# Antibody substitutions against the PUA domain of translation machinery-associated protein 64

The target is the PUA domain of Saccharomyces cerevisiae translation machinery-associated protein 64.

Target sequence: LPIVLTHGFVIEEHLFNGANLMISGSIPPFDPRCKIGTLCGIASKQAPETVLAIGIVELDLPSFDKVIGETGVAVKIIHHFN

Starting antibody Fv, numbered sequentially along each chain: VH: EVQLVQSGAEVKKPGESLKISCKGSGYKFTHSPIGWVRQMPGKGLEWMGIIYPIDSDTRYSPSFQGQVTISADKSITTAYLQWSSLKASDTAMYYCARMVYTDKKVTLHWGQGTLVTVSS VL: DIVMTQTPLSSPVTLGQPASISCRSSQSLLFNDGRNYLYWLQQRPGQPPRLLIYEASKRASGVPDRFSGSGAGTDFTLKISRVEAEDVGVYYCMQTYQRPYTFGGGTKVEIK

This is the structural model for those sequences.
């Protein structure tokens, strides 16, 4: 299962409250498998081995390794482990 | 109330170092990124970079990479912008901004600005 | 980098009359989520910028309804339906589609 990293507060403050993972809150580099439609896990940078949510990749994340804006949902969250 | 309070105006000479500050209050400081924006005299706005205070993850606009250092001290809820060696072209107003953009919430809160004057 | 071009550079307006500001981006700001990643900011004299409009057309909290945004893709417009004295200042468009974030050059609204 490819993993997308984020800041821990994004999980606690936003994802657990029903928000999706925005590209601006995501931490590159991204796993090359994270293409649009791929199932992925979400973990914090501080604890990358602990998957706290799962979702569907909405962006071609490998193409974003140098340029990240606020453009949209990176991962649509389908389940979170609160 | 969310507030970003910046340090006072600075008058410096080329070659001097400088560190200006942006203190956040009224929200959980580690739960929002802080961006920095430059406005040169009589000019428009320029994005400099952003920091996530919880882990100090910092991302610079390419034209500012290597030119400034963005940092934060979460124990005193303060972000910083610093130069190791100022140039006359660094004369500008500098703003910090708290940015929140999610599919549930969009807000921006701005500091009052810090005028930096660098002259011989 | 995405280049943002604003016109006009200056917009002198009679009080109570409309003002219209144009912003063009060098590439589309419309994302596959149906959103345009375009902000409008107001900077009154001597003040920091203030968010007016996000996602091209959505008014921020506390912004009067005389401010409206429209457009999509590469062409965007900010309109002030009836300019008031407090509307004097410089208006910027800003794209957040991709980093580095970039601003238009600004449009000064002033009373003639």
């Amino acid at each position: 299962l490819p993993i997308v990293l984020t800041h821990g507060f994004v999980i606690e403050e936003h994802l657990f409250n029903g928000a999706n993972l925005m590209i601006s809150g995501s931490i590159p580099p991204f796993d090359p498998r994270c293409k649009i439609g791929t199932l992925c896990g979400i973990a914090s940078k501080q604890a990358p081995e602990t998957v706290l949510a799962i979702g569907i990749v909405e962006l071609d994340l490998p193409s974003f390794d140098k340029v990240i804006g606020e453009t949209g949902v990176a991962v649509k969250i389908i389940h979170h482990f609160n | 109330e969310v507030q970003l309070v910046q340090s006072g105006a600075e008058v410096k000479k080329p070659g001097e170092s400088l560190k200006i500050s942006c203190k956040g209050s009224g929200y959980k400081f580690t739960h929002s990124p802080i961006g920095w924006v430059r406005q040169m005299p009589g000019k428009g706005l320029e994005w400099m970079g952003i920091i996530y205070p919880i882990d100090s993850d910092t991302r610079y606009s390419p034209s500012f990479q290597g030119q400034v250092t963005i940092s934060a001290d979460k124990s005193i809820t303060t972000a910083y912008l610093q130069w190791s060696s100022l140039k006359a072209s660094d004369t500008a107003m500098y703003y910090c901004a708290r940015m929140v953009y999610t599919d549930k919430k969009v807000t921006l809160h701005w500091g009052q600005g810090t005028l930096v004057t660098v002259s011989s | 980098d995405i280049v943002m071009t604003q016109t006009p550079l200056s917009s002198p307006v009679t009080l109570g009359q409309p003002a219209s500001i144009s912003c063009r981006s060098s590439q589309s700001l419309l994302f596959n989520d149906g959103r345009n990643y375009l902000y409008w900011l107001q900077q009154r004299p001597g003040q920091p910028p203030r968010l007016l409009i996000y996602e091209a057309s959505k008014r921020a909290s506390g912004v009067p309804d005389r401010f409206s945004g429209s457009g999509a893709g590469t062409d965007f417009t900010l309109k002030i339906s009836r300019v008031e004295a407090e509307d004097v200042g410089v208006y910027y468009c800003m794209q957040t589609y991709q980093r580095p974030y970039t601003f238009g050059g600004g449009t000064k609204v002033e009373i003639k």

All structures and binding changes here are computed predictions, not measurements.

## Mutant 1: heavy-chain K28→Y + S32→V + D55→Y

Heavy-chain K28 forms a salt bridge with target E13, S32 grazes target F9, and D55 hydrogen-bonds to target H7 and Q46. With the starting design as the baseline, what is the net effect of these substitutions?

Prediction: A net loss in binding. The mutant cannot be placed confidently on the target. Giving up a salt bridge and hydrogen bonds together is a plausible cause.

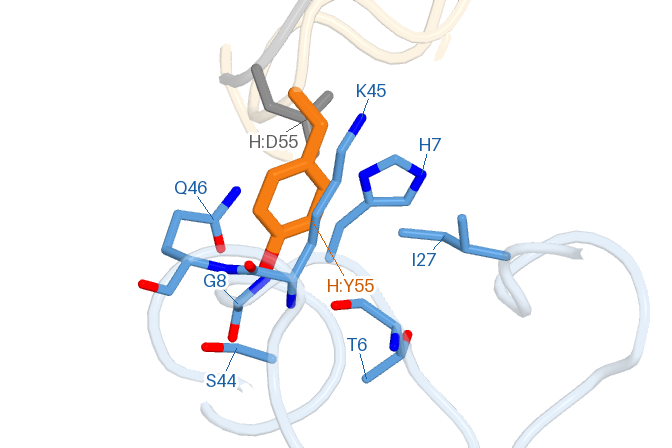
Heavy-chain D55→Y near target H7, I27 and Q46, with the old side chain gray, the new one orange and target residues blue. Only one of the repeated predictions is pictured each time, with dashes for its possible hydrogen bonds; the text follows the consensus of the predictions, so the two can differ.

## Mutant 2: heavy-chain D57→I + light-chain T96→D + Y101→E

Heavy-chain D57 rests against target H7. Light-chain T96 hydrogen-bonds to target E70, and Y101 lies against target G69. Is this mutant a stronger or weaker binder than the baseline?

Prediction: A weaker one. No reliable pose emerges, but two new carboxylates near target E70 would probably repel it.

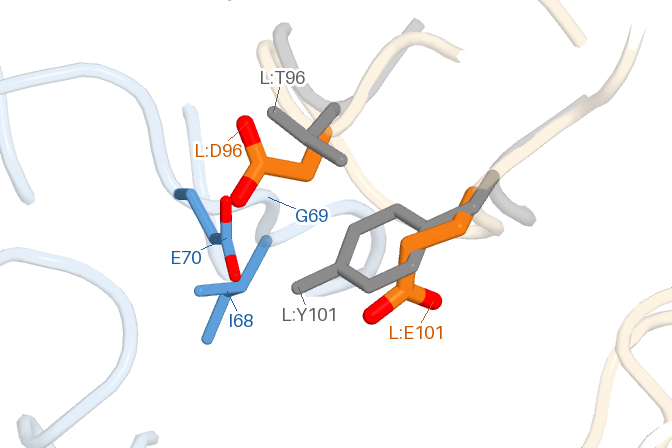
Light-chain T96→D + Y101→E beside target I68, G69 and E70.

## Mutant 3: heavy-chain D57→N + R59→K + D103→N

Heavy-chain D57 touches target H7, R59 has no steady partner, and D103 hydrogen-bonds to the backbone and side chain of target N20. Do these substitutions undermine what the baseline does well?

Prediction: Yes, binding is expected to weaken. The pose is uncertain. Neutral asparagine may accept the hydrogen bonds from target N20 less well than aspartate, although that change is not isolated.

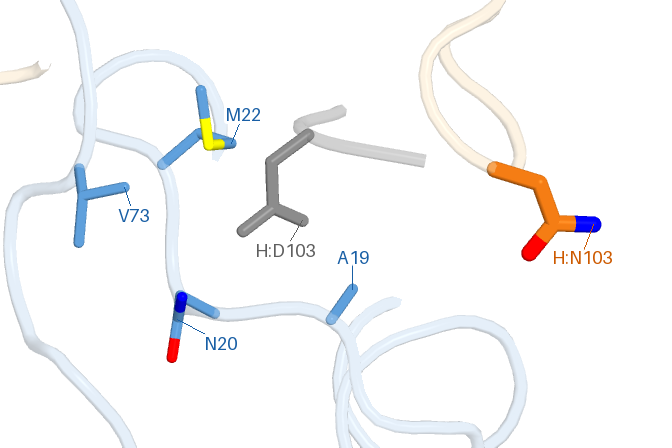
Heavy-chain D103→N beside target A19, N20 and M22.

## Mutant 4: heavy-chain Y52→L + D57→R + light-chain Q98→R

Heavy-chain Y52 contacts target H7 and F9 and hydrogen-bonds to the target S24 backbone, while D57 touches target H7. Light-chain Q98 brushes target I68 and G69. Does this combination improve, impair or maintain binding?

Prediction: It likely improves binding greatly, and this mutant becomes the baseline. The pose shifts, bringing heavy-chain I50, L52 and R57 against target I68. Heavy-chain R59 now touches target K66, hydrogen-bonds to the target I68 backbone and forms a salt bridge with target E70.

Light-chain R98 makes no steady contact. Heavy-chain H31 loses its packing with target E13, as do heavy-chain Y101 and light-chain Y37 with target E70. Enclosing a hydrophobic isoleucine and engaging heavy-chain R59 probably outweigh these losses, though no single substitution can be credited.

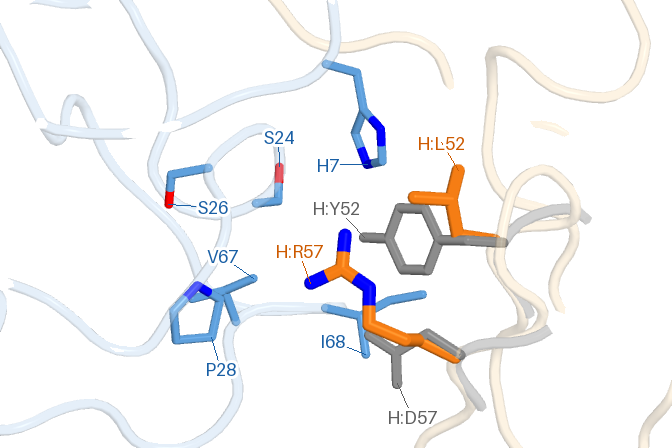
Heavy-chain Y52→L + D57→R in the new pose, near target H7, S24, S26 and I68.

## Mutant 5: heavy-chain R59→Y + light-chain D33→R + Y101→V

Heavy-chain R59 engages target K66, I68 and E70. Light-chain D33 skims target G72 and V73, and Y101 hydrogen-bonds to the target G69 backbone. What is the net effect of replacing them?

Prediction: A large net loss in binding, with no dependable pose. Tyrosine cannot form arginine's salt bridge and valine has no hydroxyl, so both sides of this target loop probably lose support.

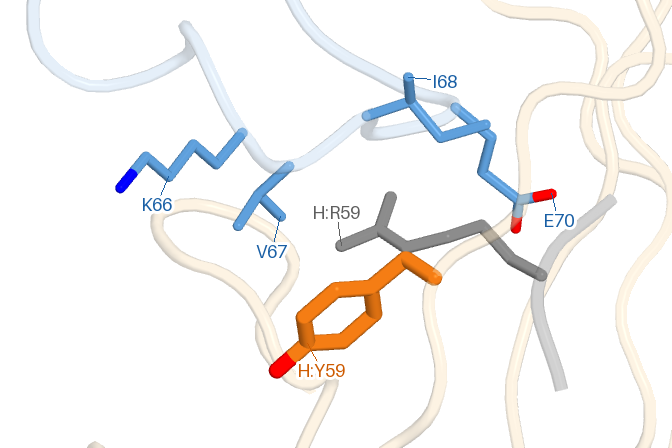
Heavy-chain R59→Y beside target K66, I68 and E70.

## Mutant 6: heavy-chain R57→T + K104→H + light-chain T96→D

Heavy-chain R57 leans on target I68, and K104 on target G18 and A19. The light-chain T96 backbone hydrogen-bonds to target T71. Which describes this mutant better, stronger or weaker than the baseline?

Prediction: A much weaker binder. Heavy-chain T57 still meets target I68 and light-chain D96 keeps the backbone bond, but heavy-chain H104 scarcely reaches its partners. Thinner packing and an added negative charge near target E70 may both contribute.

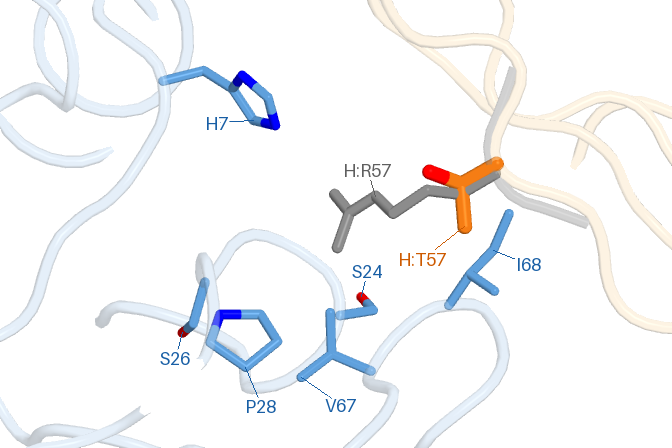
Heavy-chain R57→T near target S26, P28 and I68.

## Mutant 7: heavy-chain H31→I + light-chain F31→I + T96→Y

Heavy-chain H31 sits against target F9. Light-chain F31 covers target L59, T71 and G72, and T96 bonds through its backbone to target T71. Do these substitutions undermine the baseline?

Prediction: Yes, modelled binding falls sharply, and the pose is unresolved. Branched isoleucines may replace the flat rings poorly, and tyrosine may crowd the target loop.

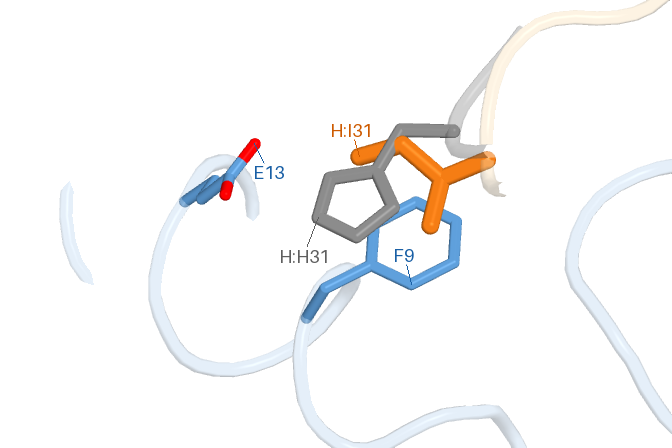
Heavy-chain H31→I beside target F9 and E13.

## Mutant 8: heavy-chain I50→F + R59→Y + light-chain R99→M

Heavy-chain I50 and R59 both contact target I68, with R59 also pairing with target E70. Light-chain R99 rests on target G69. Is binding improved, impaired or maintained?

Prediction: Likely impaired, and severely. No trustworthy pose is found. The salt bridge cannot survive, and two aromatic rings may fit badly around target I68.

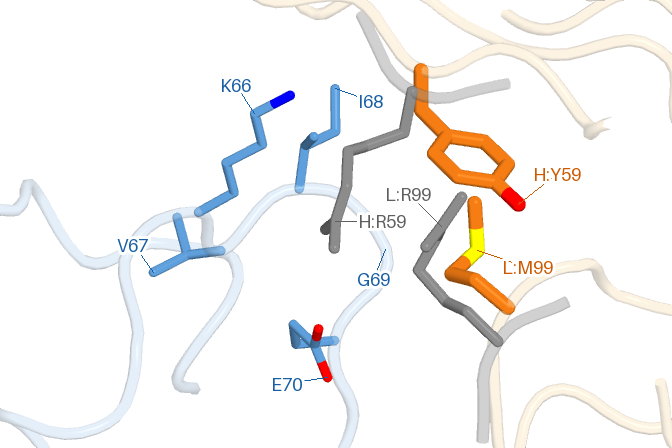
Heavy-chain R59→Y + light-chain R99→M along target K66 to E70.

## Mutant 9: heavy-chain R59→F + light-chain Y37→V + Y101→S

Heavy-chain R59 bonds to target I68 and E70. Light-chain Y37 touches target T71, and Y101 bonds to target G69. What is the net effect on binding?

Prediction: A large net loss. The new contacts cannot be read with confidence. Phenylalanine offers neither charge nor a side-chain hydrogen bond, and shrinking both tyrosines probably leaves gaps along the target loop.

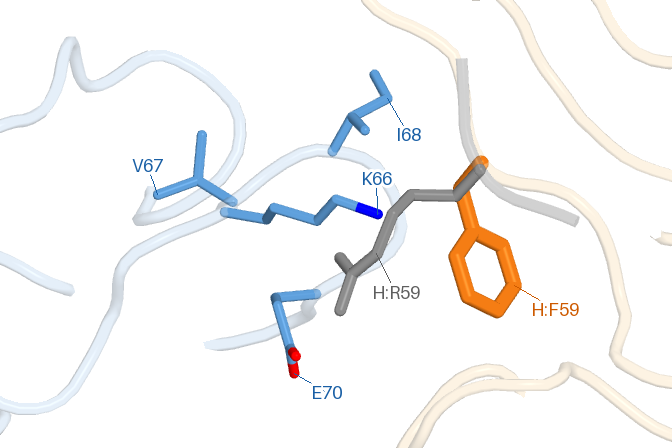
Heavy-chain R59→F near target K66, I68 and E70.

## Mutant 10: heavy-chain H31→L + R59→L + light-chain Y97→S

Heavy-chain H31 contacts target F9, and R59 spans target K66, I68 and E70. Light-chain Y97 just reaches target T71. Should this mutant bind more strongly or more weakly than the baseline?

Prediction: Far more weakly, with no settled pose. Leucine can supply nonpolar packing but none of arginine's polar bonds, which may account for part of the drop.

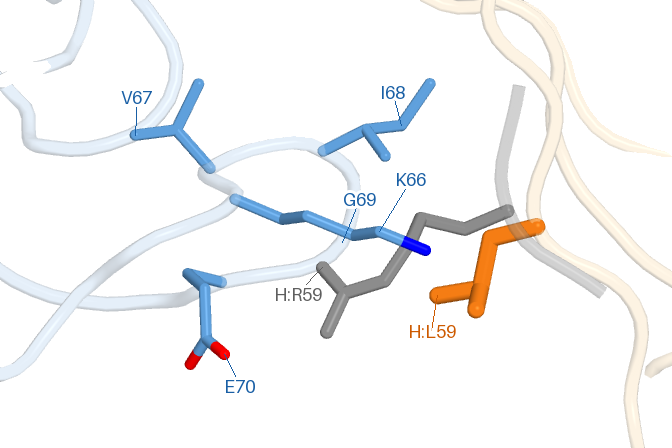
Heavy-chain R59→L along target K66 to E70.

## Mutant 11: heavy-chain H31→L + R57→S + R59→V

Heavy-chain H31 meets target F9, R57 and R59 flank target I68, and R59 pairs with target E70. Does replacing them undermine the baseline?

Prediction: Yes, binding is expected to decline. Heavy-chain L31 contacts target H7 and F9, and V59 still meets target I68, but S57 hardly does. The salt bridges to target E70 and E13 both disappear. New hydrogen bonds, from the heavy-chain T58 backbone to target K66 and from light-chain R99 to the target I68 backbone, apparently do not make up the difference.

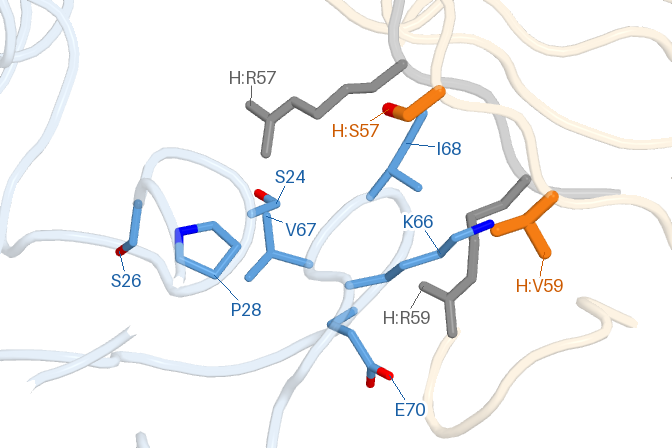
Heavy-chain R57→S + R59→V near target S26, K66, I68 and E70.

## Mutant 12: heavy-chain L52→V + D55→Y + T102→L

Heavy-chain L52 presses against target I68, D55 grazes target H7, and T102 touches target H14. Do these substitutions improve, impair or maintain binding?

Prediction: They likely impair it greatly. Without a reliable pose the cause is unclear. Valine may fall short of target I68, and tyrosine may be too bulky beside target H7, which would also fit mutant 1.

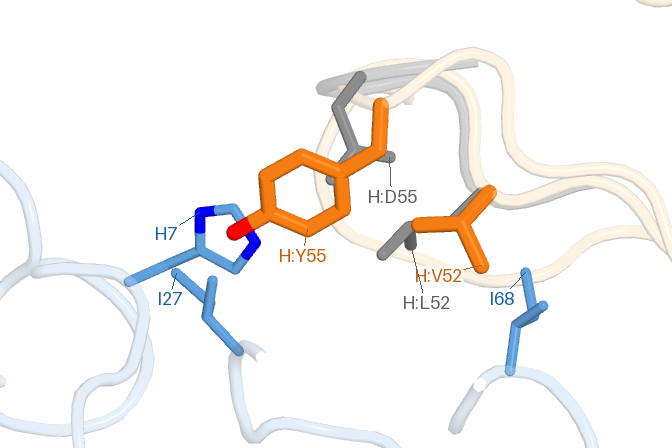
Heavy-chain L52→V + D55→Y near target H7, I27 and I68.

## Mutant 13: heavy-chain D103→L + light-chain N32→S + Y101→F

Heavy-chain D103 hydrogen-bonds to target N20. Light-chain N32 and Y101 bond to the backbone of target E58 and G69, respectively. What is the net effect of this combination?

Prediction: A large net loss in binding, and the placement is uncertain. Leucine and phenylalanine side chains cannot make those hydrogen bonds and serine may be too short, so several separate anchors probably weaken together.

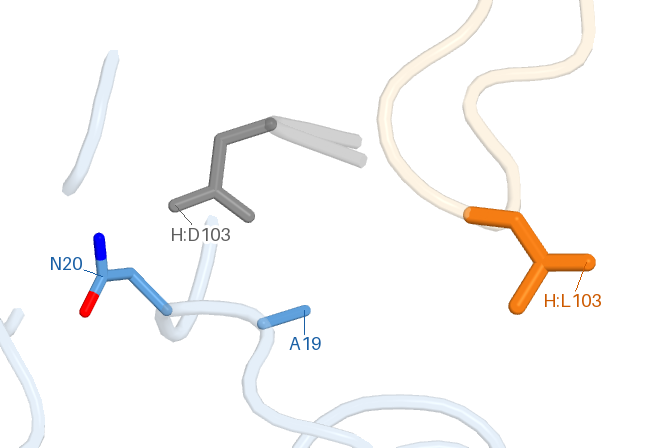
Heavy-chain D103→L beside target A19 and N20.

## Mutant 14: heavy-chain L108→Q + light-chain T96→D + R99→L

Heavy-chain L108 has no lasting target contact. Light-chain T96 bonds through its backbone to target T71, and R99 lies against target G69. Is this a stronger or weaker binder than the baseline?

Prediction: A weaker one. The contacts are essentially unchanged and do not explain the result. Repulsion between light-chain D96 and target E70 is possible, and consistent with mutants 2 and 6.

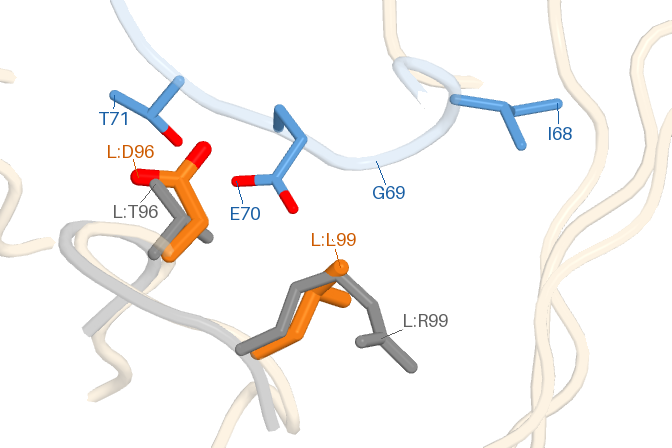
Light-chain T96→D + R99→L along target I68 to T71.

## Mutant 15: heavy-chain I51→T + T58→R + light-chain Y101→W

Heavy-chain I51 and T58 have no steady target partners. Light-chain Y101 touches target G69 and hydrogen-bonds to its backbone. Do these substitutions undermine the baseline?

Prediction: Yes, computed binding weakens. Yet light-chain W101 keeps both interactions, heavy-chain T51 and R58 brush target I68, and heavy-chain D55 settles against target H7. The contacts leave the loss unexplained.

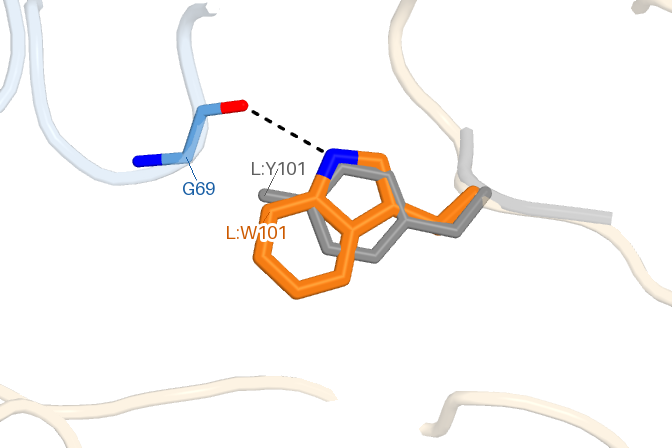
Light-chain Y101→W beside target G69.

## Mutant 16: heavy-chain L52→N + R59→K + T102→D

Heavy-chain L52 contacts target I68, R59 bonds to target I68 and E70, and T102 meets target H14. Is binding improved, impaired or maintained?

Prediction: Likely impaired by a wide margin, with no convincing pose. Lysine keeps the charge but lacks arginine's broad guanidinium group for bonding to two partners at once. That may matter here, as may placing polar asparagine against target I68.

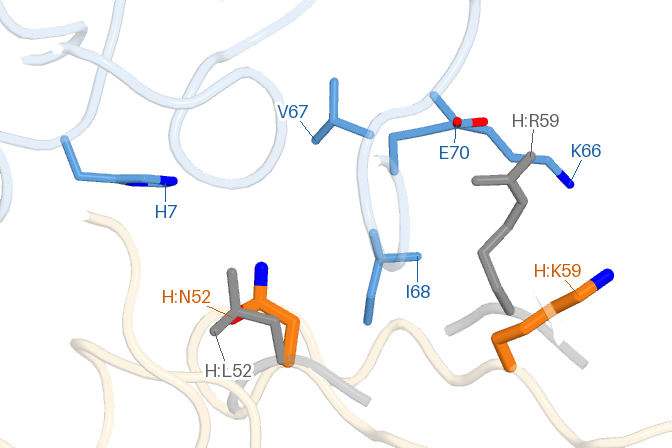
Heavy-chain L52→N + R59→K near target H7, K66, I68 and E70.

## Mutant 17: heavy-chain S32→D + light-chain Y97→V + R99→P

Heavy-chain S32 has no steady target contact. Light-chain Y97 skims target T71, and R99 rests on target G69. What is the net effect on binding?

Prediction: A net gain, and this mutant becomes the baseline. Light-chain P99 lies against target G69 and E70, while V97 still only skims target T71 and heavy-chain D32 finds no steady partner. Heavy-chain D55 now packs against target H7, and R57 hydrogen-bonds to the target S26 backbone. Heavy-chain R59, T102 and K104 lose their packing with target K66, H14 and G18, respectively. Proline may stiffen its loop in a complementary shape, although its effect is not isolated.

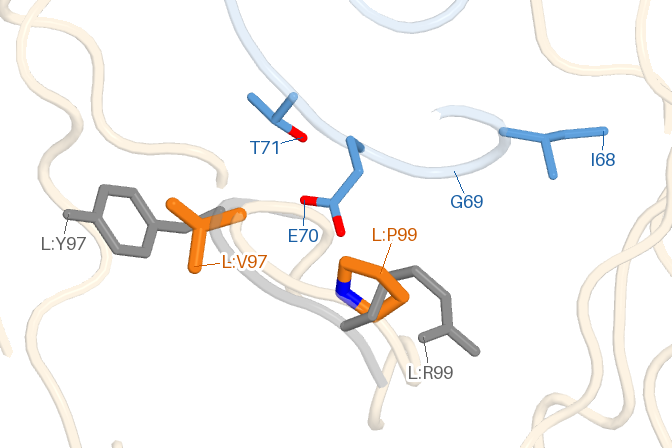
Light-chain Y97→V + R99→P along target I68 to T71.

## The resulting design

Mutant 17 is the best overall, carrying heavy-chain S32→D + Y52→L + D57→R and light-chain Y97→V + Q98→R + R99→P. It is predicted to bind far better than the starting design, with moderate confidence in the modelled interface.

Final sequence: VH: EVQLVQSGAEVKKPGESLKISCKGSGYKFTHDPIGWVRQMPGKGLEWMGIILPIDSRTRYSPSFQGQVTISADKSITTAYLQWSSLKASDTAMYYCARMVYTDKKVTLHWGQGTLVTVSS VL: DIVMTQTPLSSPVTLGQPASISCRSSQSLLFNDGRNYLYWLQQRPGQPPRLLIYEASKRASGVPDRFSGSGAGTDFTLKISRVEAEDVGVYYCMQTVRPPYTFGGGTKVEIK

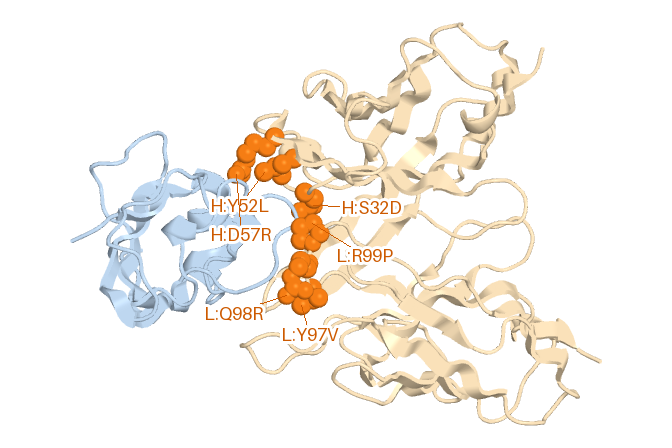
The whole final complex, with the target pale blue, the binder pale orange and side chains that differ from the start as orange spheres.

## What this target wants from a binder

The predictions favor a grip on the target loop from I68 to G72, although grouped substitutions make each position's role an inference. On the heavy chain, that means aliphatic I50 against target I68 and arginine at 59, bonding to the target I68 backbone and E70. Heavy-chain L52 and R57 accompany the shift into this pose. On the light chain, the favored set is aromatic F31 and Y37 around target T71, small neutral T96, compact P99, and Y101 hydrogen-bonding to target G69.

Beyond that loop, the predictions favor keeping heavy-chain K28 paired with target E13, H31 and I54 against target F9, and the aspartates D55 and D103 hydrogen-bonded to target H7 and N20.

They disfavor acidic side chains near target E70, tyrosine at heavy-chain 55, and exchanging hydrogen-bonding groups for nonpolar ones. Every mutant that replaces heavy-chain R59 or light-chain Y101, even conservatively, is predicted to bind more weakly.